The target was a four-helix bundle copper-binding protein from Persephonella sp.: MSKKLKFGLINLIFFKLSFAQSISELQIKYQKLACKILEKSYQTCFEASQRLNIFKDSDGCNELSLEILSATVEEYKKTDKAFMELAKRASIVCFKACMGDDEVLNNIRNECNTR

The starting design was a 77-residue minibinder: MPFFDEEEIKKSKDPNFGVMLLAGEKLFKILYDESLSKEEKEKLFDELIEYARENYGISERSYKFLQSIKKDLLKKL

The site was a mostly helical face of the target, with an acidic patch (D57, D59, E63) at one edge. Beside it ran a largely nonpolar strip (L66, L69, V73, M84, I92, F95), bordered by charged residues such as E74, E85 and K88. The binder laid helix 2 along the strip, while helix 4 reached from the acidic patch across L66 to E74. All structures and binding outcomes here are computed estimates, not experimental measurements.

Trial 1 made E8K+F65I in the starting design, which served as the current lead. Binder E8, in helix 1, formed a salt bridge with target K88 and lay near target E85, while F65, in helix 4, rested on target E63 and L66. Predicted binding was much weaker. K8 now faced K88 with a like charge, and I65 reached E63 but not L66. Binder R61 gained a salt bridge to target D57 but fitted less closely against E63. Charge repulsion or the loss of cover over L66 could each have been responsible.

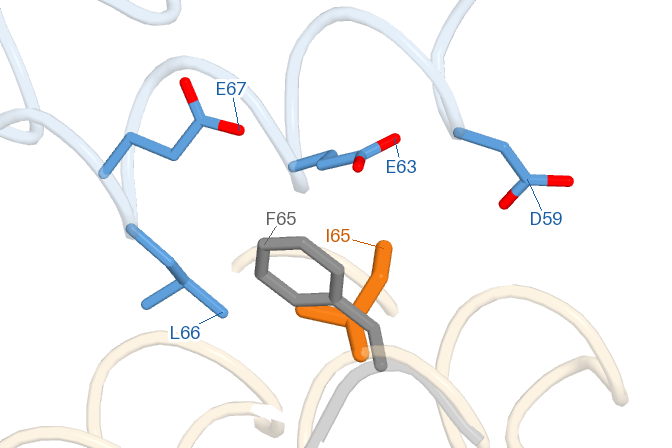
F65I near target E63 and L66, with the old side chain in gray, the new one in orange and target residues in blue. The close-ups each come from a single predicted structure, whose polar contacts are dashed; a bond that most other predictions lack is treated as absent in the text.

Trial 2 combined F17K+R61A. Binder F17, in helix 2, sat among target N62, S65, I92 and F95, and R61, in helix 4, lay against target D59 and made a salt bridge with E63. The modelled interaction got far weaker, and the binder could no longer be placed reliably. Putting a charge beside nonpolar residues and removing one from an acidic patch both looked costly, but their shares could not be separated.

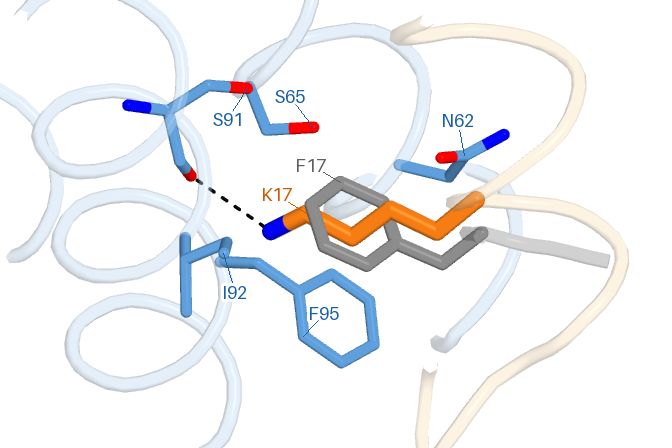
F17K with target N62, S65, S91, I92 and F95.

Trial 3 was the single replacement L21F, at a helix 2 position that touched target K88 and I92. It was expected to hurt badly. The ring met target L69, K88 and S91, leaving I92, and the whole binder shifted. Binder F17, E25 and F28 lost contact with target S65, K88 and E74 respectively, although R61 gained a salt bridge to D57. The space apparently suited leucine, and a bulkier, flat side chain could enter only by displacing the helix.

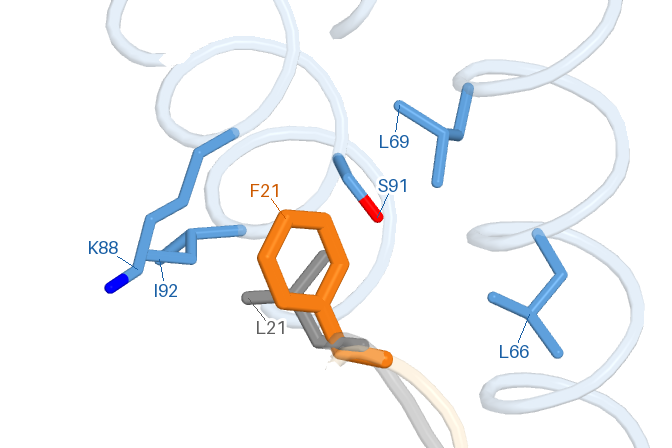
L21F with target L66, L69, K88, S91 and I92.

Trial 4 changed helix 4 with S62E+K76N. Binder S62 only grazed target N62, whereas K76 lay against target E74 in a salt bridge. Predicted binding fell sharply, with no dependable placement of the binder. The pair added a negative charge near the acidic patch and removed a positive partner for E74, so poorer charge matching was a plausible cause.

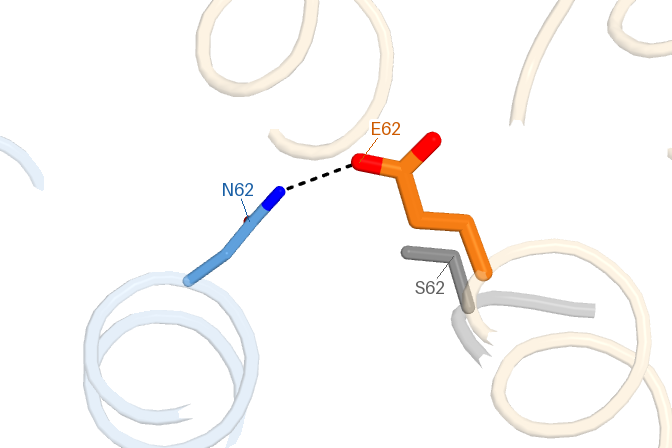
S62E beside target N62.

Trial 5 made R61L alone, replacing the arginine that met target D59 and E63. This was predicted to be very harmful, and the binder's position became uncertain. Leucine offers neither charge nor hydrogen bonds to carboxylates, which suggested that R61 was an electrostatic anchor. Losing it might have been enough to explain trial 2 as well.

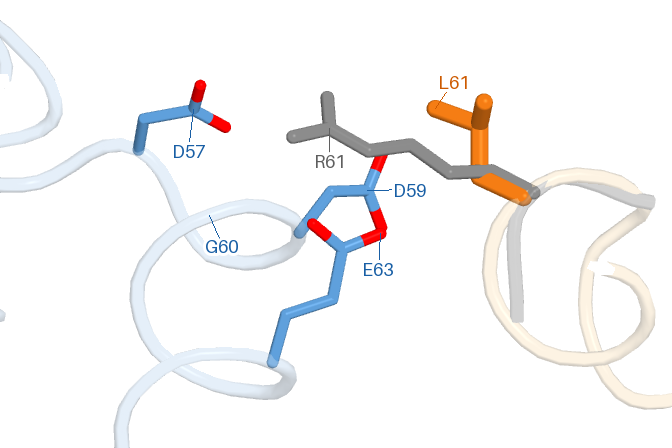
R61L laid onto the earlier design's pose, with target D57, D59, G60 and E63.

Trial 6 paired F17Y+M20S in helix 2. Binder F17 had touched target N62, S65, I92 and F95, and M20 had covered target N62 and L66. The modelled interaction was much weaker. Y17 retained only N62 and F95, and S20 hydrogen-bonded to N62 but left L66. Elsewhere, binder N16 and R61 found polar partners in target D59 and D57, and K29 took over target M84 as E25 drew back from M84 and K88. The added polar bonds apparently did not make up for lost nonpolar contact, though neither replacement could be blamed alone.

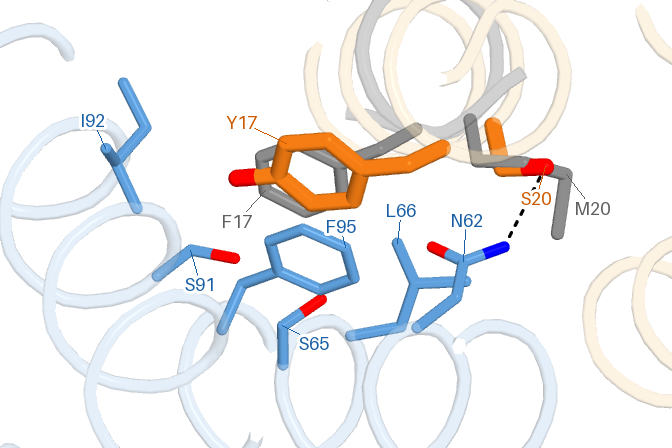
F17Y+M20S with target N62, S65, L66, I92 and F95.

In trial 7, N16T+R61K replaced a helix 2 asparagine that brushed target N62, along with the arginine at target D59 and E63. The pair was expected to hurt substantially. Yet T16 still brushed N62, and K61 kept the D59 contact and the salt bridge, losing only the close fit against E63. The contacts explained little of so large a drop. Lysine lacks arginine's broad hydrogen-bonding group and threonine is a poor helix former, so either might have contributed.

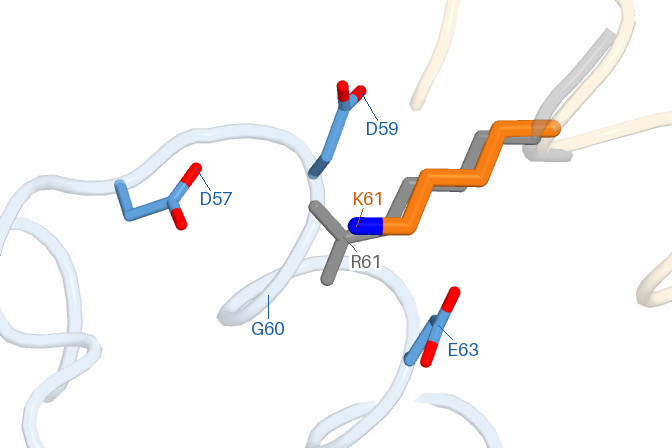
R61K with target D57, D59, G60 and E63.

Trial 8 tried S62M, at the binder serine that just reached target N62. Predicted binding was essentially unchanged, and the replacement was not kept. Methionine spread across target D59, N62 and E63, but a nonpolar side chain probably had little to gain from such polar neighbours.

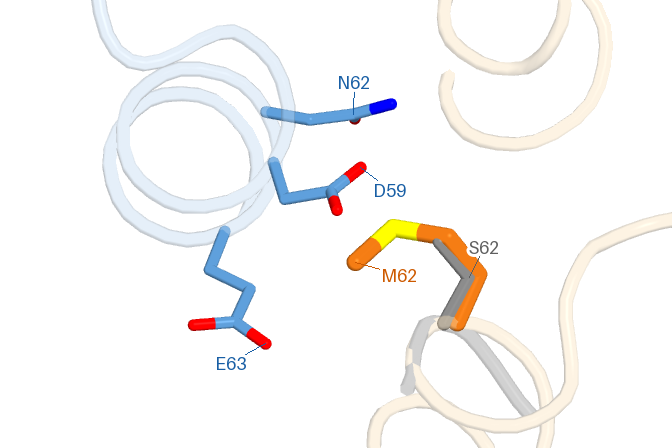
S62M with target D59, N62 and E63.

Trial 9 made F28L in helix 2, where the binder's ring lay against target S70, V73 and E74. The modelled interaction got stronger, and this design became the current lead. Leucine kept S70 and V73 and exchanged E74 for target L69. The smaller side chain seemed to settle into the nonpolar strip instead of extending toward a carboxylate.

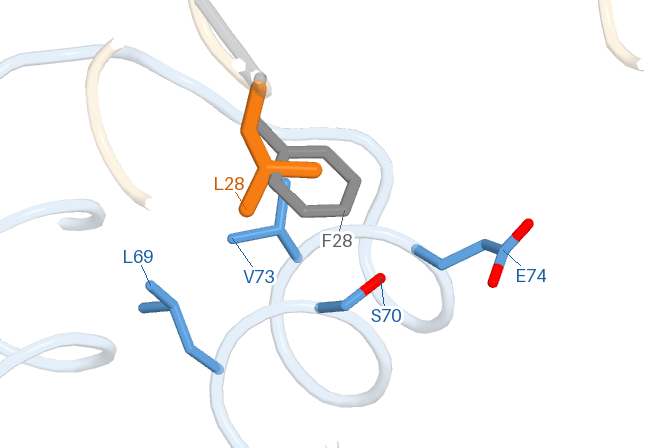
F28L with target L69, S70, V73 and E74.

Trial 10 applied L28T+R61Y to that design. Binder L28 touched target L69, S70 and V73, and R61 still engaged D59 and E63. Predicted binding was far weaker. T28 met V73 and M84 but gave up L69 and S70, and binder F17 lost target S65. Y61 stayed against both acidic residues, with a hydrogen bond to E63 in place of the salt bridge. Threonine may have been too short and polar for the strip, and neutral tyrosine a poor substitute for a charge.

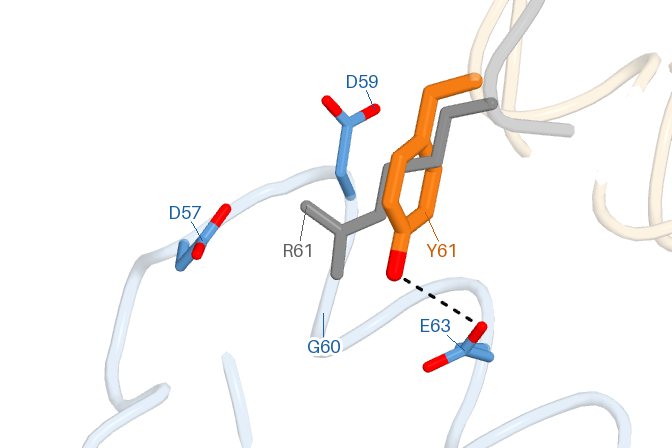
R61Y with target D57, D59, G60 and E63.

Trial 11 was F65V+I69W, both in helix 4. Binder F65 covered target E63 and L66, while I69 had only slight contact with L66 in the current lead. The pair was predicted to be harmful. V65 reached only E63, W69 lay on target S70, and binder R61 loosened against E63. As in trial 1, a shorter, branched residue at position 65 left L66 less covered, a possible common cause, although both trials carried a second replacement.

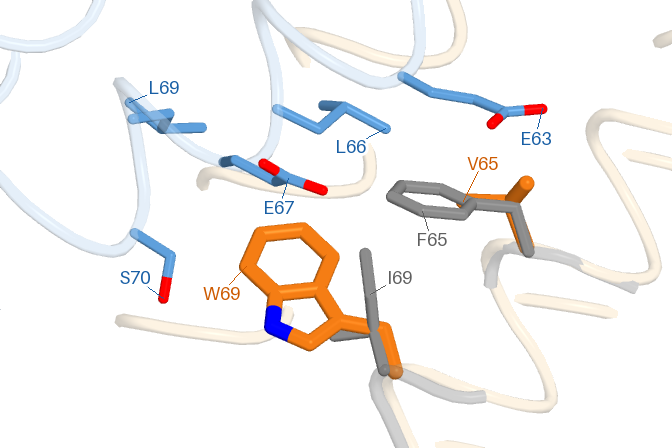
F65V+I69W with target E63, L66, E67, L69 and S70.

Trial 12 made R61K by itself, again at the arginine facing target D59 and E63. The modelled interaction got weaker. Lysine touched D59 but this time formed no salt bridge with E63. Together with trial 7, where the bridge survived, this suggested that positive charge was not sufficient and that arginine's reach and flat guanidinium group also mattered.

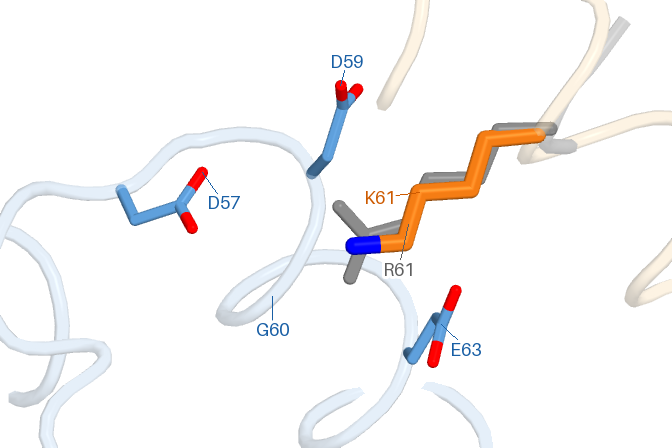
R61K beside the target's D57, D59, G60 and E63.

Trial 13 combined L21Y+E25L in helix 2. Binder L21 rested on target K88 and I92, and E25 lay against target M84 and K88, forming a salt bridge with K88 despite the nearby E85. Predicted binding dropped steeply, and no trustworthy arrangement of the complex emerged. Tyrosine may have repeated the crowding inferred for L21F, while leucine at position 25 removed a charge partner for K88.

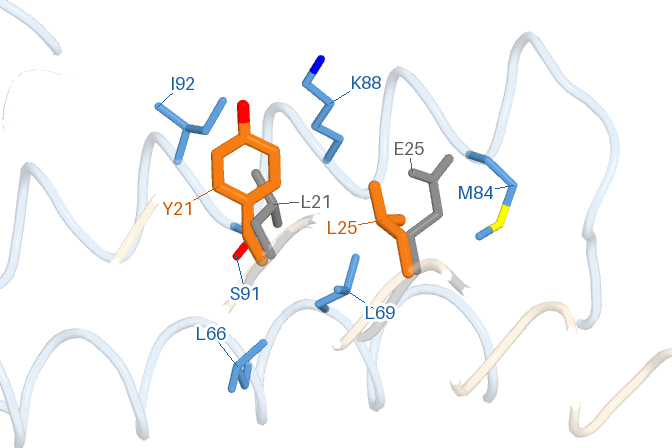
L21Y+E25L with target L66, L69, M84, K88, S91 and I92.

Trial 14 tested F17M, replacing the binder ring among target N62, S65, I92 and F95. It was predicted to be harmless but no improvement, so the current lead stood. Methionine kept just N62 and F95, and binder D14 lost its contact with F95. A flexible nonpolar side chain thus seemed adequate. Y17 had touched the same target residues, so the drop in trial 6 more likely came from the tyrosine hydroxyl or from M20S.

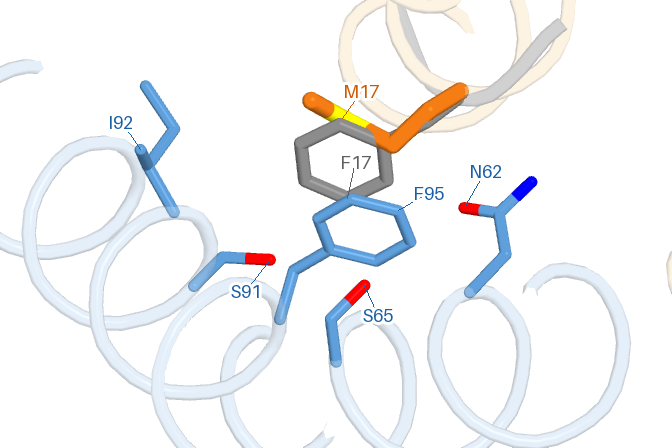
F17M with target N62, S65, S91, I92 and F95.

Trial 15 made M20F, at the binder methionine lying over target N62 and L66. Predicted binding was weaker. The ring kept both contacts and added target E63, and binder F17, F65 and K76 gained contact with target S91, E67 and E74 respectively, though F17 left N62. The contacts gave no clear explanation. A rigid ring beside the acidic patch may simply have fitted less comfortably than pliable methionine.

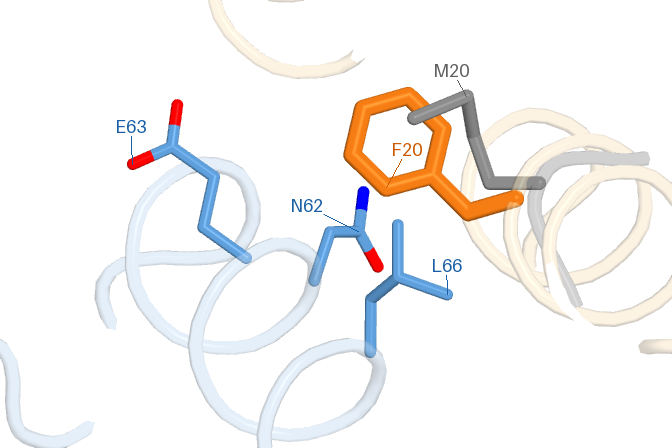
M20F with target N62, E63 and L66.

Trial 16 was D14Y, at a binder loop residue that touched target F95. The modelled interaction stayed about the same, and the replacement was not carried forward. Tyrosine reached target M99 as well as F95, while binder E8 moved away from target E85 and lost its salt bridge with K88. These changes may have cancelled, or both may have been too peripheral to matter.

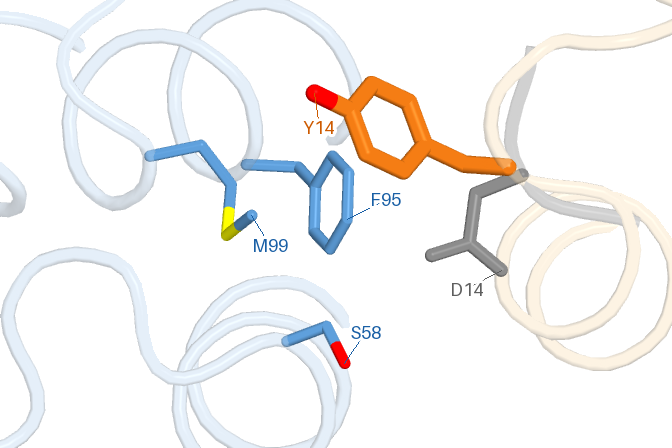
D14Y with target S58, F95 and M99.

Trial 17 made K64N, at a helix 4 position with no consistent contact with the target. It was expected neither to help nor to hurt, and the current lead was retained. Asparagine also stayed clear of the target, consistent with this position contributing little to the interface.

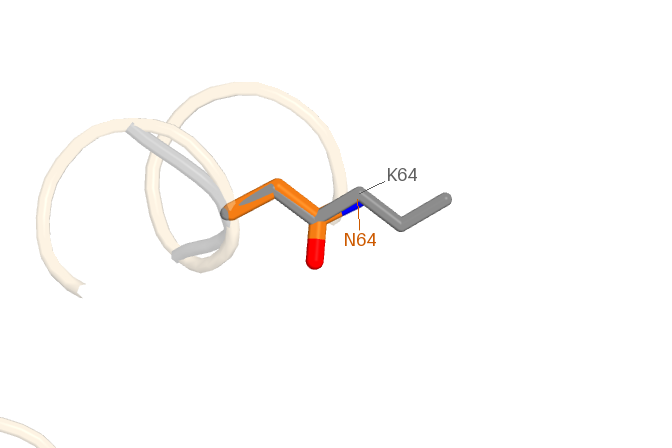
K64N, with no target residue near enough to draw.

Trial 18 paired G18L+N55K, in binder helices 2 and 3, where neither original residue made lasting contact with the target. Predicted binding was stronger, and both replacements were kept. Neither new side chain settled against the target, and the contacts of binder E8 with target E85 and K88, and of D14 with F95, disappeared. The interface contacts therefore did not explain the gain. Leucine and lysine favor helices more than glycine and asparagine do, so a steadier binder fold was one possibility, but neither replacement was tried alone.

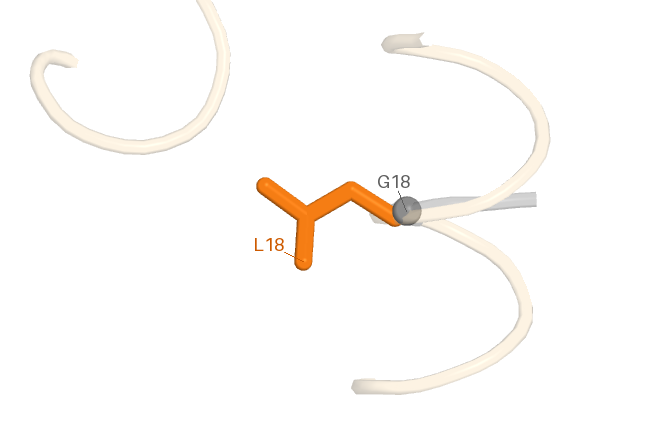
G18L, with no target residue within drawing range.

The best design overall carried G18L+F28L+N55K. Its interface was modelled with confidence, and its predicted binding was far stronger than that of the starting design.

Its sequence was: MPFFDEEEIKKSKDPNFLVMLLAGEKLLKILYDESLSKEEKEKLFDELIEYAREKYGISERSYKFLQSIKKDLLKKL

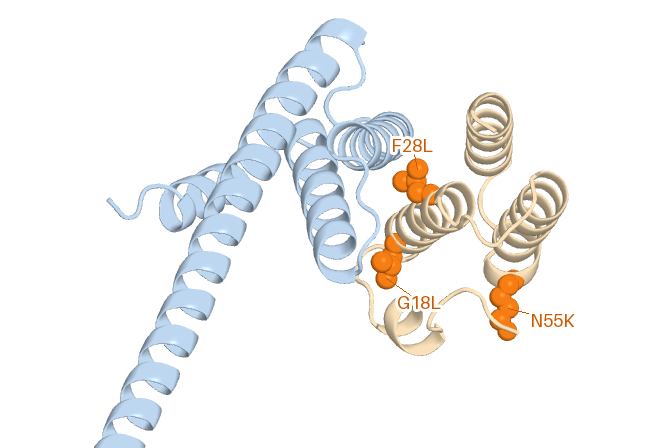
The final complex, with the target in pale blue, the binder in pale orange and side chains that differ from the start as orange spheres.

For this target, the predictions favored moderately sized nonpolar side chains along binder helix 2: phenylalanine or methionine at 17 near target F95, methionine at 20 over N62 and L66, leucine at 21 against K88 and I92, and leucine at 28 against L69, S70 and V73. Aromatic rings at 20, 21 and 28 fared worse. Binder K29 and Y32 completed that face at target M84, V73 and T79, but were never varied. On helix 4, the clearest preference was for arginine at 61, facing target D59 and E63, where even lysine fell short.

Evidence from paired replacements alone also favored keeping binder F65 and I69 over target L66, keeping the salt bridges from binder E25 to target K88 and from K76 to E74, and using helix-forming residues at 18 and 55. The predictions argued against crowding the nonpolar strip, lining it with small polar residues, or weakening the charge match with the acidic patch, and extra contacts at the rim brought no predicted benefit on their own.